# Reading a nanobody interface on the putative protease YdeA

The starting design is a 126-residue nanobody that lays its CDR3 loop along a strand of YdeA, a putative protease from Clostridium, while CDR2 and the framework rest against neighboring loops and helices.

Target sequence, possibly a single domain: MKKEILVFIFDGYADWESAYICSELNGAETDYIVKTISIDKEPKVSMGGFRIIPDYSVIDHPKNFEMLLLIGGYAWSEQKNNAIKPVVEHAVQNHIHSSSNL

Starting nanobody: DVQLVESGGGLVQAGGSLRLSCAASGFTFSFAAMYWGRQAPGKGREWVSGIVEGFGITAYASSVKGRFTISRDNAKNTLYLQMNNLKPEDTALYYCVKGESLPGGPGVVVIGPLYWGQGTQVTVSS

Predicted structure:
């Protein structure tokens, strides 16, 4: 199975900052699949005007994912985006736990 | 090659303070999320603190919140951990940890695979 990479999207995210890396990771020749995560499941509108329905919310994300990508944008500093912090902590803790089994 | 060299460990009495440093090289320091981890004798590795510059994220394990402060100096490629009010349970080998870096410039931060330094020993006597 392909390893999931979660990209945090929010209203006003800068689609160009992640464009090349998401395309490279989500290729047929990779071990990865790109999924989107946001504070809820409501559509988000990028700076470029693309309307994206998140695959996950911060509440229903999978326990096992390979990476979380944080992308800049106009609204990054908004207080509601602080809801991603537990997902960041989860990702770090999972990788620290896996590293201890080296 | 990525190199992370920790320093500043030592023996200190309970209630004391230490400041750990991590000299980083072999990557663009300002683009990486950076962390401190630790491993007490006979136990698994534990996350201590993390800093994601540019996104306003600093985070701490509950056991160290209010006592430890993470910071970074991008001009010196150096990560710091100020440890105050140390307790015997803080005794551990402390590691500088680098998050994965991917192409995409400074606007993309990866939270994922980790690269660990060799560690610096902190021993807190009661």
């Amino acid at each position: 199975m392909k390893k999931e990479i979660l990209v945090f999207i929010f209203d006003g995210y800068a689609d160009w900052e992640s464009a090349y890396i998401c395309s490279e990771l989500n290729g047929a020749e990779t071990d990865y699949i790109v999924k989107t995560i946001s504070i809820d499941k409501e559509p988000k509108v990028s700076m470029g005007g693309f309307r994206i329905i998140p695959d996950y919310s911060v509440i229903d994300h999978p326990k096992n994912f390979e990476m979380l990508l944080l992308i800049g944008g106009y609204a990054w500093s908004e207080q509601k985006n602080n809801a991603i912090k537990p997902v960041v902590e989860h990702a770090v803790q999972n990788h620290i736990h896996s590293s201890s089994n080296l | 090659d990525v190199q992370l060299v920790e320093s500043g460990g030592g023996l200190v009495q309970a209630g004391g303070s230490l400041r750990l440093s991590c000299a980083a090289s072999g990557f663009t320091f300002s683009f990486a999320a950076m962390y401190w981890g630790r491993q007490a004798p006979g136990k698994g590795r534990e996350w201590v603190s993390g800093i994601v510059e540019g996104f306003g994220i600093t985070a701490y394990a509950s056991s160290v919140k209010g006592r430890f402060t993470i910071s970074r100096d991008n001009a010196k490629n150096t990560l710091y951990l100020q440890m105050n009010n140390l307790k015997p349970e803080d005794t551990a080998l402390y590691y500088c940890v680098k998050g994965e870096s991917l192409p995409g410039g400074p606007g993309v931060v990866v939270i994922g695979p980790l690269y660990w330094g060799q560690g610096t020993q902190v021993t807190v006597s009661s």

Residues are numbered sequentially along each chain, not by an antibody scheme. All structures and outcomes here are model predictions, so experiments might show different effects on binding.

In the binder's CDR3, Val109 and Ile111 form backbone hydrogen bonds with target Leu70 and Leu68, and Val110 lies against target Met67 and Leu69. In CDR2, Phe55 nestles among target Leu70, Ile71, Gly72 and Trp76. The binder's Tyr35, Trp47, Leu114 and Trp116 together cover the target helix from Glu89 to Ile96, and its Leu102 reaches Ile21 on another helix.

Each candidate edits the working design, the best nanobody so far, and is compared with it.

## 1. Glu100Thr

Glu100Thr, in CDR3, ranks worse. The original glutamate has no lasting contact with the target, and the threonine variant cannot be placed with confidence. The contacts leave this loss unexplained, and Glu100 stays.

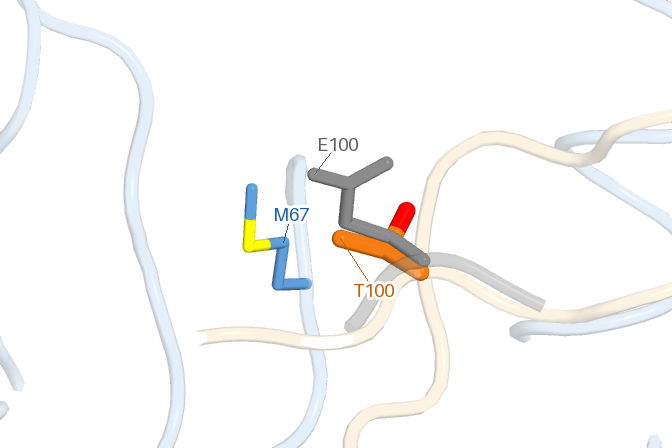
Glu100Thr near target Met67, with the old side chain gray, the new one orange and target residues blue. Only one of the repeated predictions is pictured each time, with dashes for its possible hydrogen bonds; the text counts only contacts that most of the models share.

## 2. Gly54Lys

Gly54Lys, in CDR2, brings a predicted gain. Glycine only grazes target Trp76, whereas the long, positively charged lysine forms a salt bridge with target Glu17. That pairing plausibly outweighs the loss of a backbone hydrogen bond between binder Gly107 and target Gly72. Lys54 joins the working design.

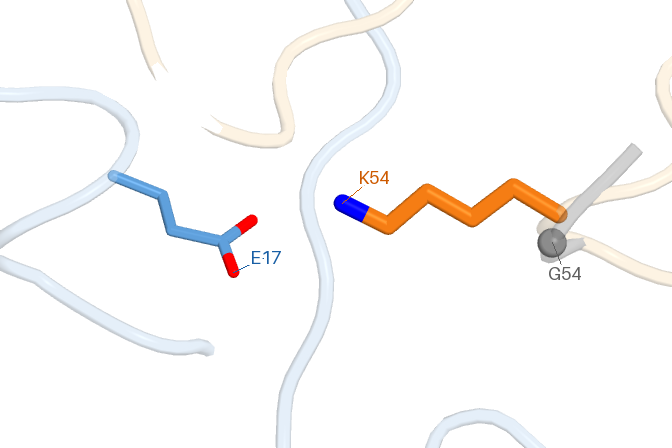
Gly54Lys with target Glu17.

## 3. Leu102Gln, Pro106Gly and Gly112Phe

Together, the CDR3 edits Leu102Gln, Pro106Gly and Gly112Phe rank far worse, and no reliable pose emerges. Beforehand, Leu102 rests on target Ile21, Pro106 has no steady partner, and Gly112 skims target Glu66, Met67 and His95. Added polarity, a looser loop or crowding by the new ring could each be responsible.

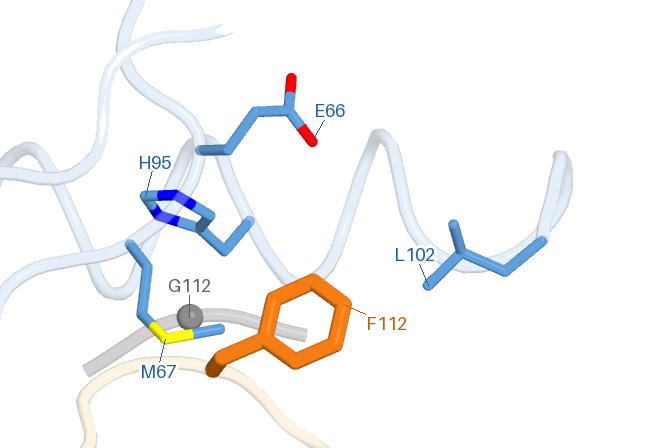
Gly112Phe beside target Glu66, Met67 and His95.

## 4. Tyr35Ser, Pro103Leu and Leu114Val

A large predicted loss follows Tyr35Ser in CDR1 with Pro103Leu and Leu114Val in CDR3. In the working design, Tyr35 covers target Val92, Leu114 meets His95 and Ile96, and Pro103 brushes Tyr20. The candidate's placement is uncertain. Shrinking two side chains over one helix may leave it poorly covered, though no edit is tested alone.

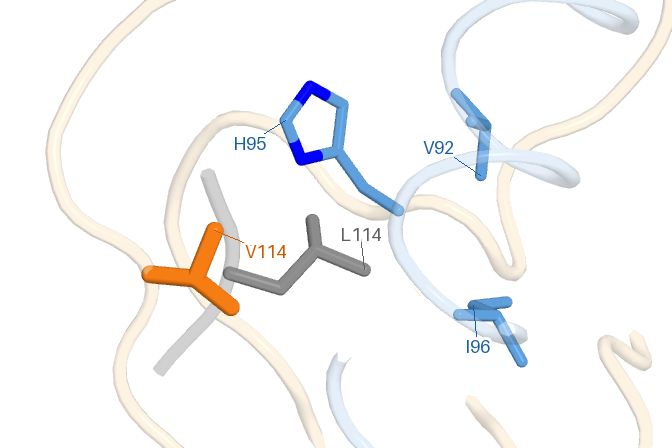
Leu114Val, laid onto the earlier design's pose, with target Val92, His95 and Ile96.

## 5. Phe55Pro

With Phe55Pro in CDR2, the nanobody ranks far worse and has no dependable pose. Phenylalanine contacts target Leu70, Ile71, Gly72 and Trp76, and makes a backbone hydrogen bond to Trp76. Proline removes the broad aromatic face and constrains the backbone, and either change could spoil that fit.

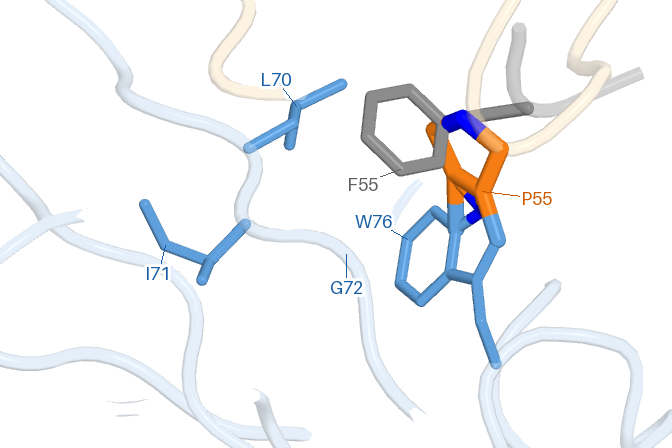
Phe55Pro with target Leu70, Ile71, Gly72 and Trp76.

## 6. Phe55Leu

Phe55Leu gives a predicted loss, smaller than proline's, again without a trustworthy pose. Leucine remains hydrophobic but is smaller and branched. The patch around target Leu70 and Trp76 therefore seems to reward the size or flatness of the ring as well as its nonpolar character.

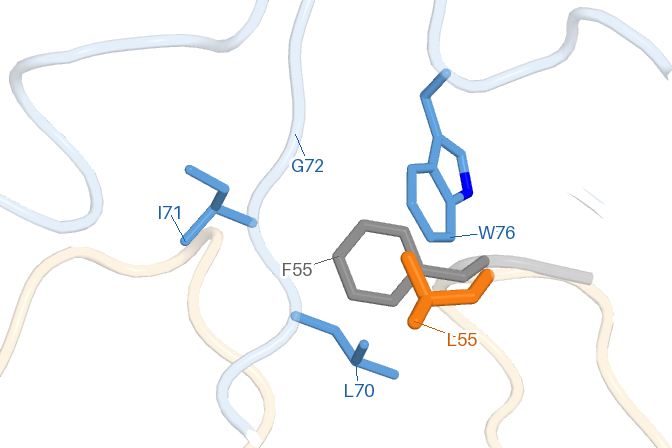
Phe55Leu among target Leu70, Ile71, Gly72 and Trp76.

## 7. Phe55Tyr, Val108Ser and Ile111Leu

Combining Phe55Tyr with the CDR3 edits Val108Ser and Ile111Leu ranks far worse, leaving the pose unresolved. Besides the Phe55 site, this alters Val108, which lies on target Glu17, Leu69 and Ile71, and Ile111, which fits against Leu68, Leu70, Val88 and Ala91. Two hydroxyls arrive at largely nonpolar sites and two strand-favoring, β-branched residues leave, so the cause cannot be singled out.

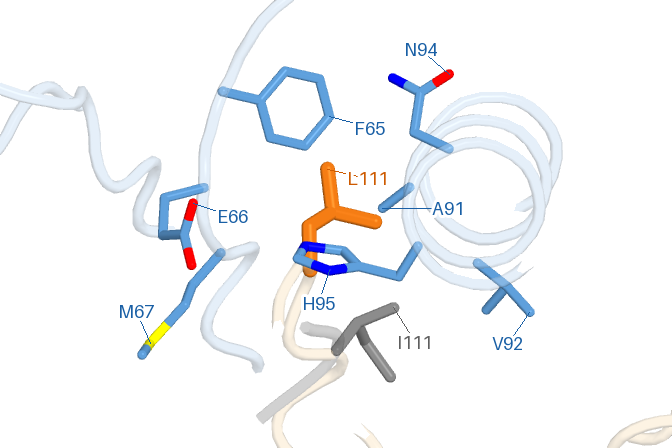
Ile111Leu, laid onto the earlier design's pose, near target Met67, Ala91, Val92 and His95.

## 8. Lys54Leu, Glu100Ile and Gly107Tyr

Lys54Leu in CDR2, with Glu100Ile and Gly107Tyr in CDR3, produces a predicted loss. Leu54 leans on target Trp76 in place of the salt bridge to Glu17. Ile100 only skims target Ile21, and Tyr107, like the glycine before it, hardly reaches Leu70.

The pose also shifts: binder Tyr35 trades target Val92 for His95, and Phe55 leaves Leu70 and Ile71 while gaining Asn82. The added hydrophobic bulk apparently fails to repay what is displaced.

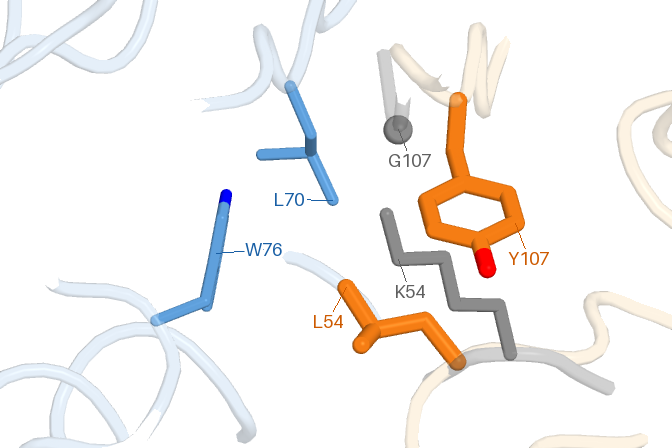
Gly107Tyr and Lys54Leu with target Leu70 and Trp76, the old binder laid onto the new pose.

## 9. Val110Ala

Trimming CDR3 with Val110Ala ranks worse. Valine spans target Met67 and Leu69, while alanine reaches only Met67. The two missing methyl groups probably leave part of this hydrophobic strand uncovered.

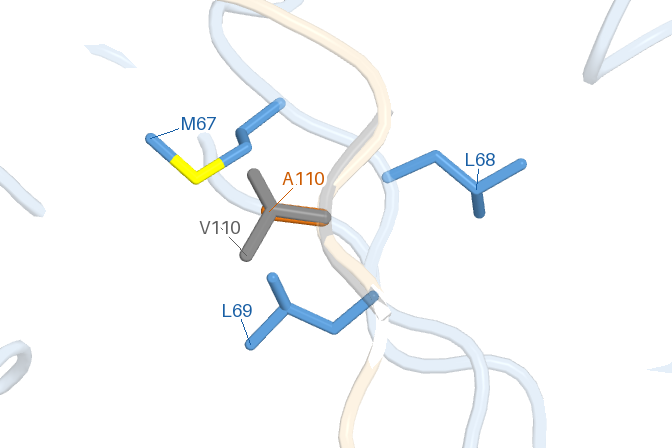
Val110Ala opposite target Met67, Leu68 and Leu69.

## 10. Phe55His

Phe55His causes a large predicted loss, and the nanobody cannot be positioned reliably. Histidine keeps a flat ring, but a smaller and more polar one. Alongside the leucine result, this suggests that the surface at target Leu70, Ile71 and Trp76 needs both shape and hydrophobicity.

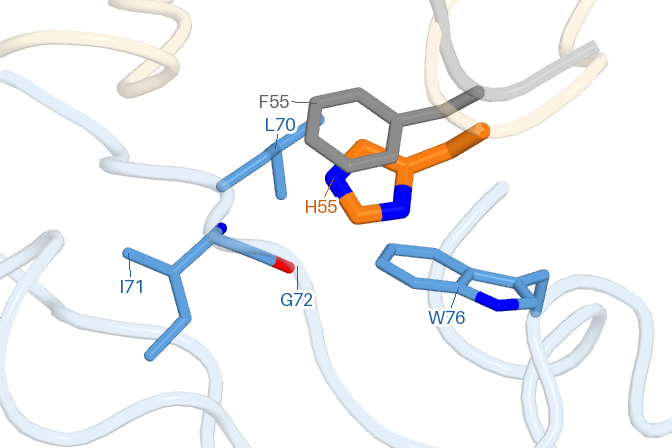
Phe55His with target Leu70, Ile71, Gly72 and Trp76.

## 11. Gly104Asp

The ranking is essentially unchanged by Gly104Asp in CDR3. Glycine just brushes target Tyr20, and aspartate finds no steady partner. The charge is probably tolerated because it stays clear of the interface. The edit is not kept.

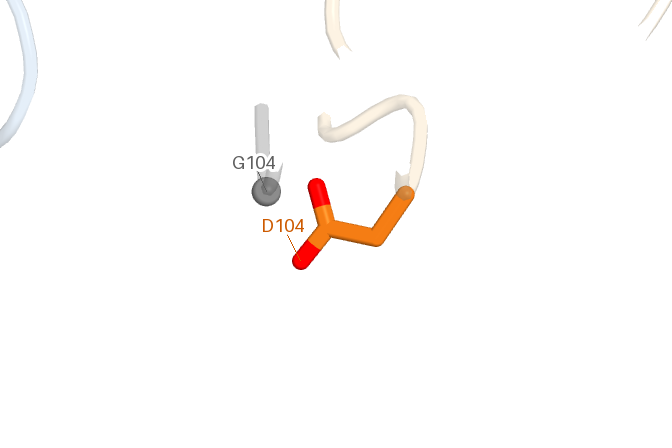
Gly104Asp, the old binder laid onto the new pose, with no target residue near enough to draw.

## 12. Val110Asn

Val110Asn ranks far worse and yields no convincing pose. Asparagine is close to valine in size, but would bring a polar amide to target Met67 and Leu69, which have little to offer it for hydrogen bonding. Since alanine costs less, polarity here appears more damaging than lost bulk.

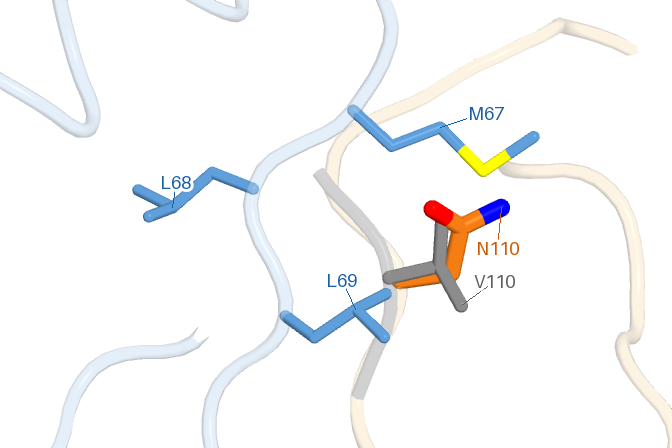
Val110Asn opposite target Met67, Leu68 and Leu69.

## 13. Gly105Leu

Gly105Leu, in CDR3, ranks better. Glycine has no steady contact, while leucine settles on target Ile21, which binder Leu102 also touches. Covering more of this nonpolar side chain is the likely benefit. Elsewhere, binder Gly112 gains a backbone hydrogen bond to target His95, and Ile111 loses touch with Ala91. Leu105 is carried forward.

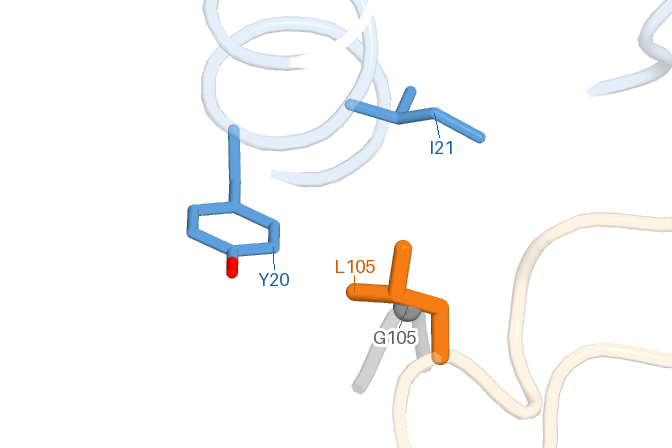
Gly105Leu beside target Tyr20 and Ile21.

## 14. Tyr35Phe, Val97Met and Glu100Lys

A predicted gain comes from Tyr35Phe in CDR1 with Val97Met and Glu100Lys in CDR3. Phe35 keeps tyrosine's contact with target Val92. Met97 reaches target Ile96, which valine did not, and Lys100, like glutamate, has no steady partner.

The binder's framework residues Arg45 and Tyr95 also close on Ile96 as Trp47 and Leu114 leave it. Binder Ala59 gains target Lys85, and the Gly112 hydrogen bond disappears. Repacking around Ile96 may explain the gain, but no single edit can claim it. All three enter the working design.

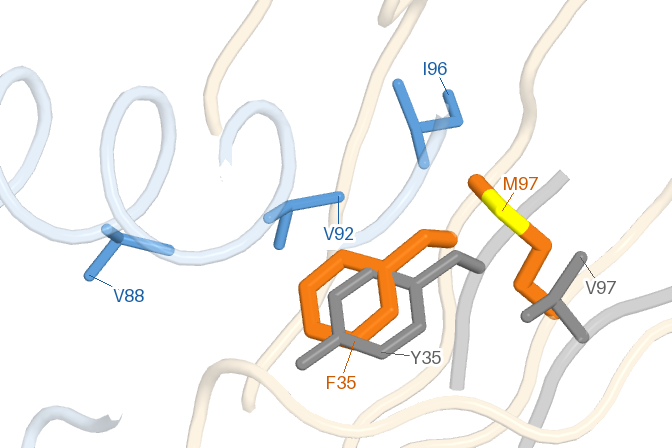
Tyr35Phe and Val97Met with target Val88, Val92 and Ile96.

## 15. Gly112Asp

Gly112Asp, in CDR3, ranks far worse. Where glycine skims target Glu66, Ala91 and His95, aspartate presses on Met67 and His95 and hydrogen-bonds to the latter. However, binder Pro113 loses target Met67, Leu102 loses Ile21 and Tyr95 loses Ile96, although Leu105 gains Tyr20. A charged side chain in this tight spot, near acidic Glu66, may cost more than its hydrogen bond returns.

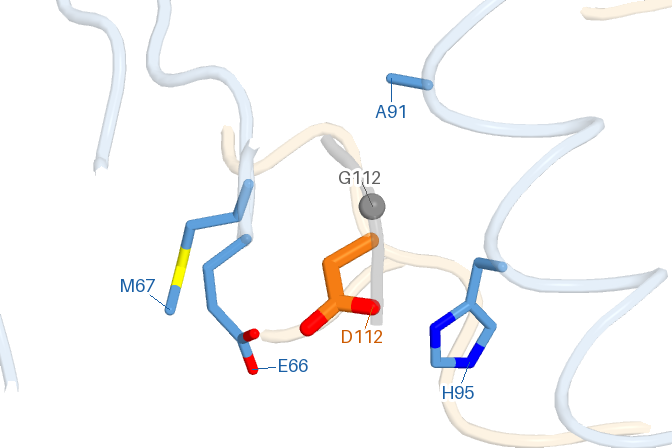
Gly112Asp among target Glu66, Met67, Ala91 and His95.

## 16. Lys54His, Phe55Leu and Leu105Met

The predicted loss is large for Lys54His, Phe55Leu and Leu105Met together. Lys54 by now only grazes target Glu17, and histidine makes no steady contact. Leu55 retains target Leu70, Trp76 and the backbone hydrogen bond that now goes to Asn81, but gives up Ile71 and Gly72. Met105 extends from target Ile21 to Glu17 and Tyr20 without rescuing the candidate. Phe55Leu is a suspect, given its earlier loss alone.

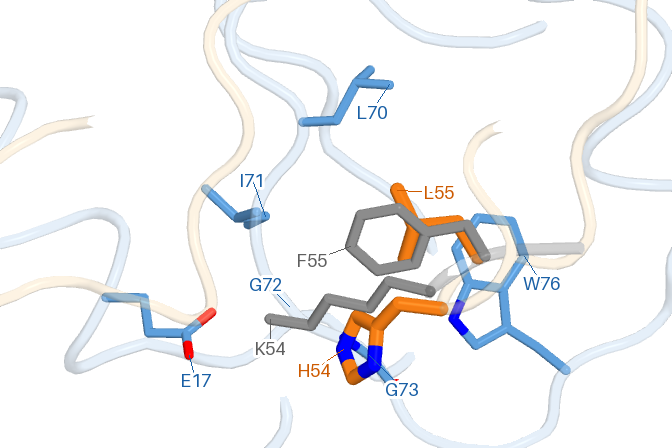
Phe55Leu and Lys54His with target Glu17, Leu70, Ile71, Gly72 and Trp76.

## 17. Phe35Leu, Phe55Leu and Leu105Phe

Phe35Leu, Phe55Leu and Leu105Phe jointly rank worse. Leu35 still meets target Val92, and Phe105 adds Tyr20 to Ile21, but Leu55 loses Ile71, Gly72 and the bond to Asn81. Binder Arg45 and Tyr95 release target Ile96 as Leu114 regains it, and Ile57 leaves Trp76. Thinner packing at both sites could contribute.

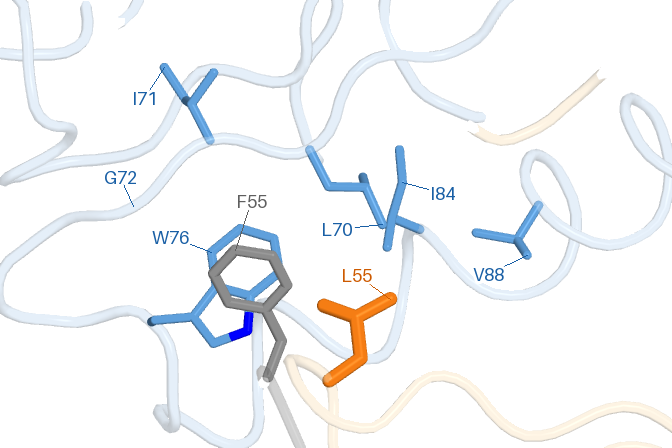
Phe55Leu near target Leu70, Ile71, Gly72 and Trp76.

## 18. Leu114Gly

Leu114Gly, in CDR3, leads to a predicted loss. Leucine lies against target His95, while glycine merely brushes Ser100. A few contacts appear elsewhere, but binder Ala59, Tyr95 and Leu102 lose target Lys85, Ile96 and Ile21, respectively. Leucine may both cover the helix and steady the loop.

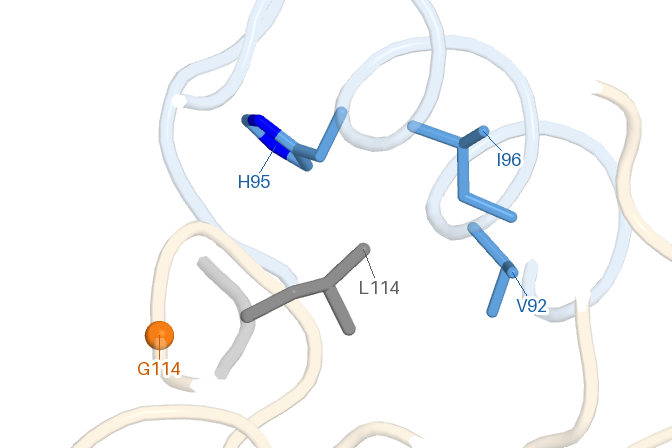
Leu114Gly near target Val92, His95 and Ile96.

## What the predictions favor

The best design overall is candidate 14, carrying Tyr35Phe, Gly54Lys, Val97Met, Glu100Lys and Gly105Leu. It ranks far better than the start, although confidence in its predicted interface is only moderate.

Final nanobody: DVQLVESGGGLVQAGGSLRLSCAASGFTFSFAAMFWGRQAPGKGREWVSGIVEKFGITAYASSVKGRFTISRDNAKNTLYLQMNNLKPEDTALYYCMKGKSLPGLPGVVVIGPLYWGQGTQVTVSS

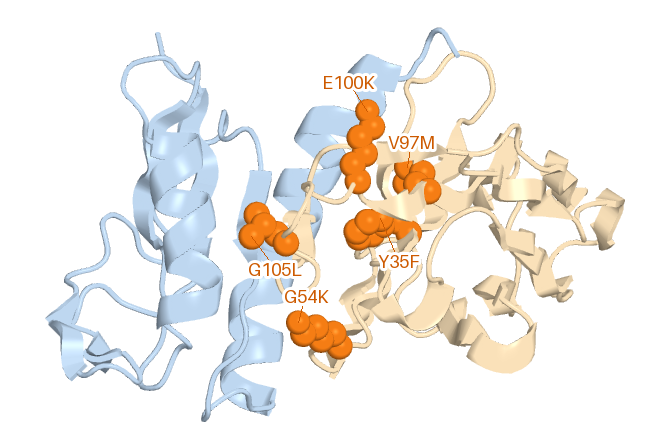
The whole final complex, with the target pale blue, the binder pale orange and side chains that differ from the start as orange spheres.

The predictions favor a binder that pairs its CDR3 backbone with target Leu68 and Leu70 through Val109 and Ile111, and places a branched hydrophobe, Val110, over Met67 and Leu69. At binder position 55, they favor a large nonpolar ring facing target Leu70, Ile71, Gly72 and Trp76.

Around this core, binder Leu102 and Leu105 cover target Ile21, and Leu114 covers His95. Phe35 on target Val92 and Met97 on Ile96 also fit, though they are supported only as part of a group. Lysine at binder position 54 is favored, but its salt bridge to target Glu17 does not persist in the final model.

The changes to avoid are smaller or more polar side chains at binder positions 55 and 110, aspartate in place of Gly112, and removal of the Leu114 side chain. In these models, a new contact is a poor trade when it comes with the loss of established hydrophobic packing.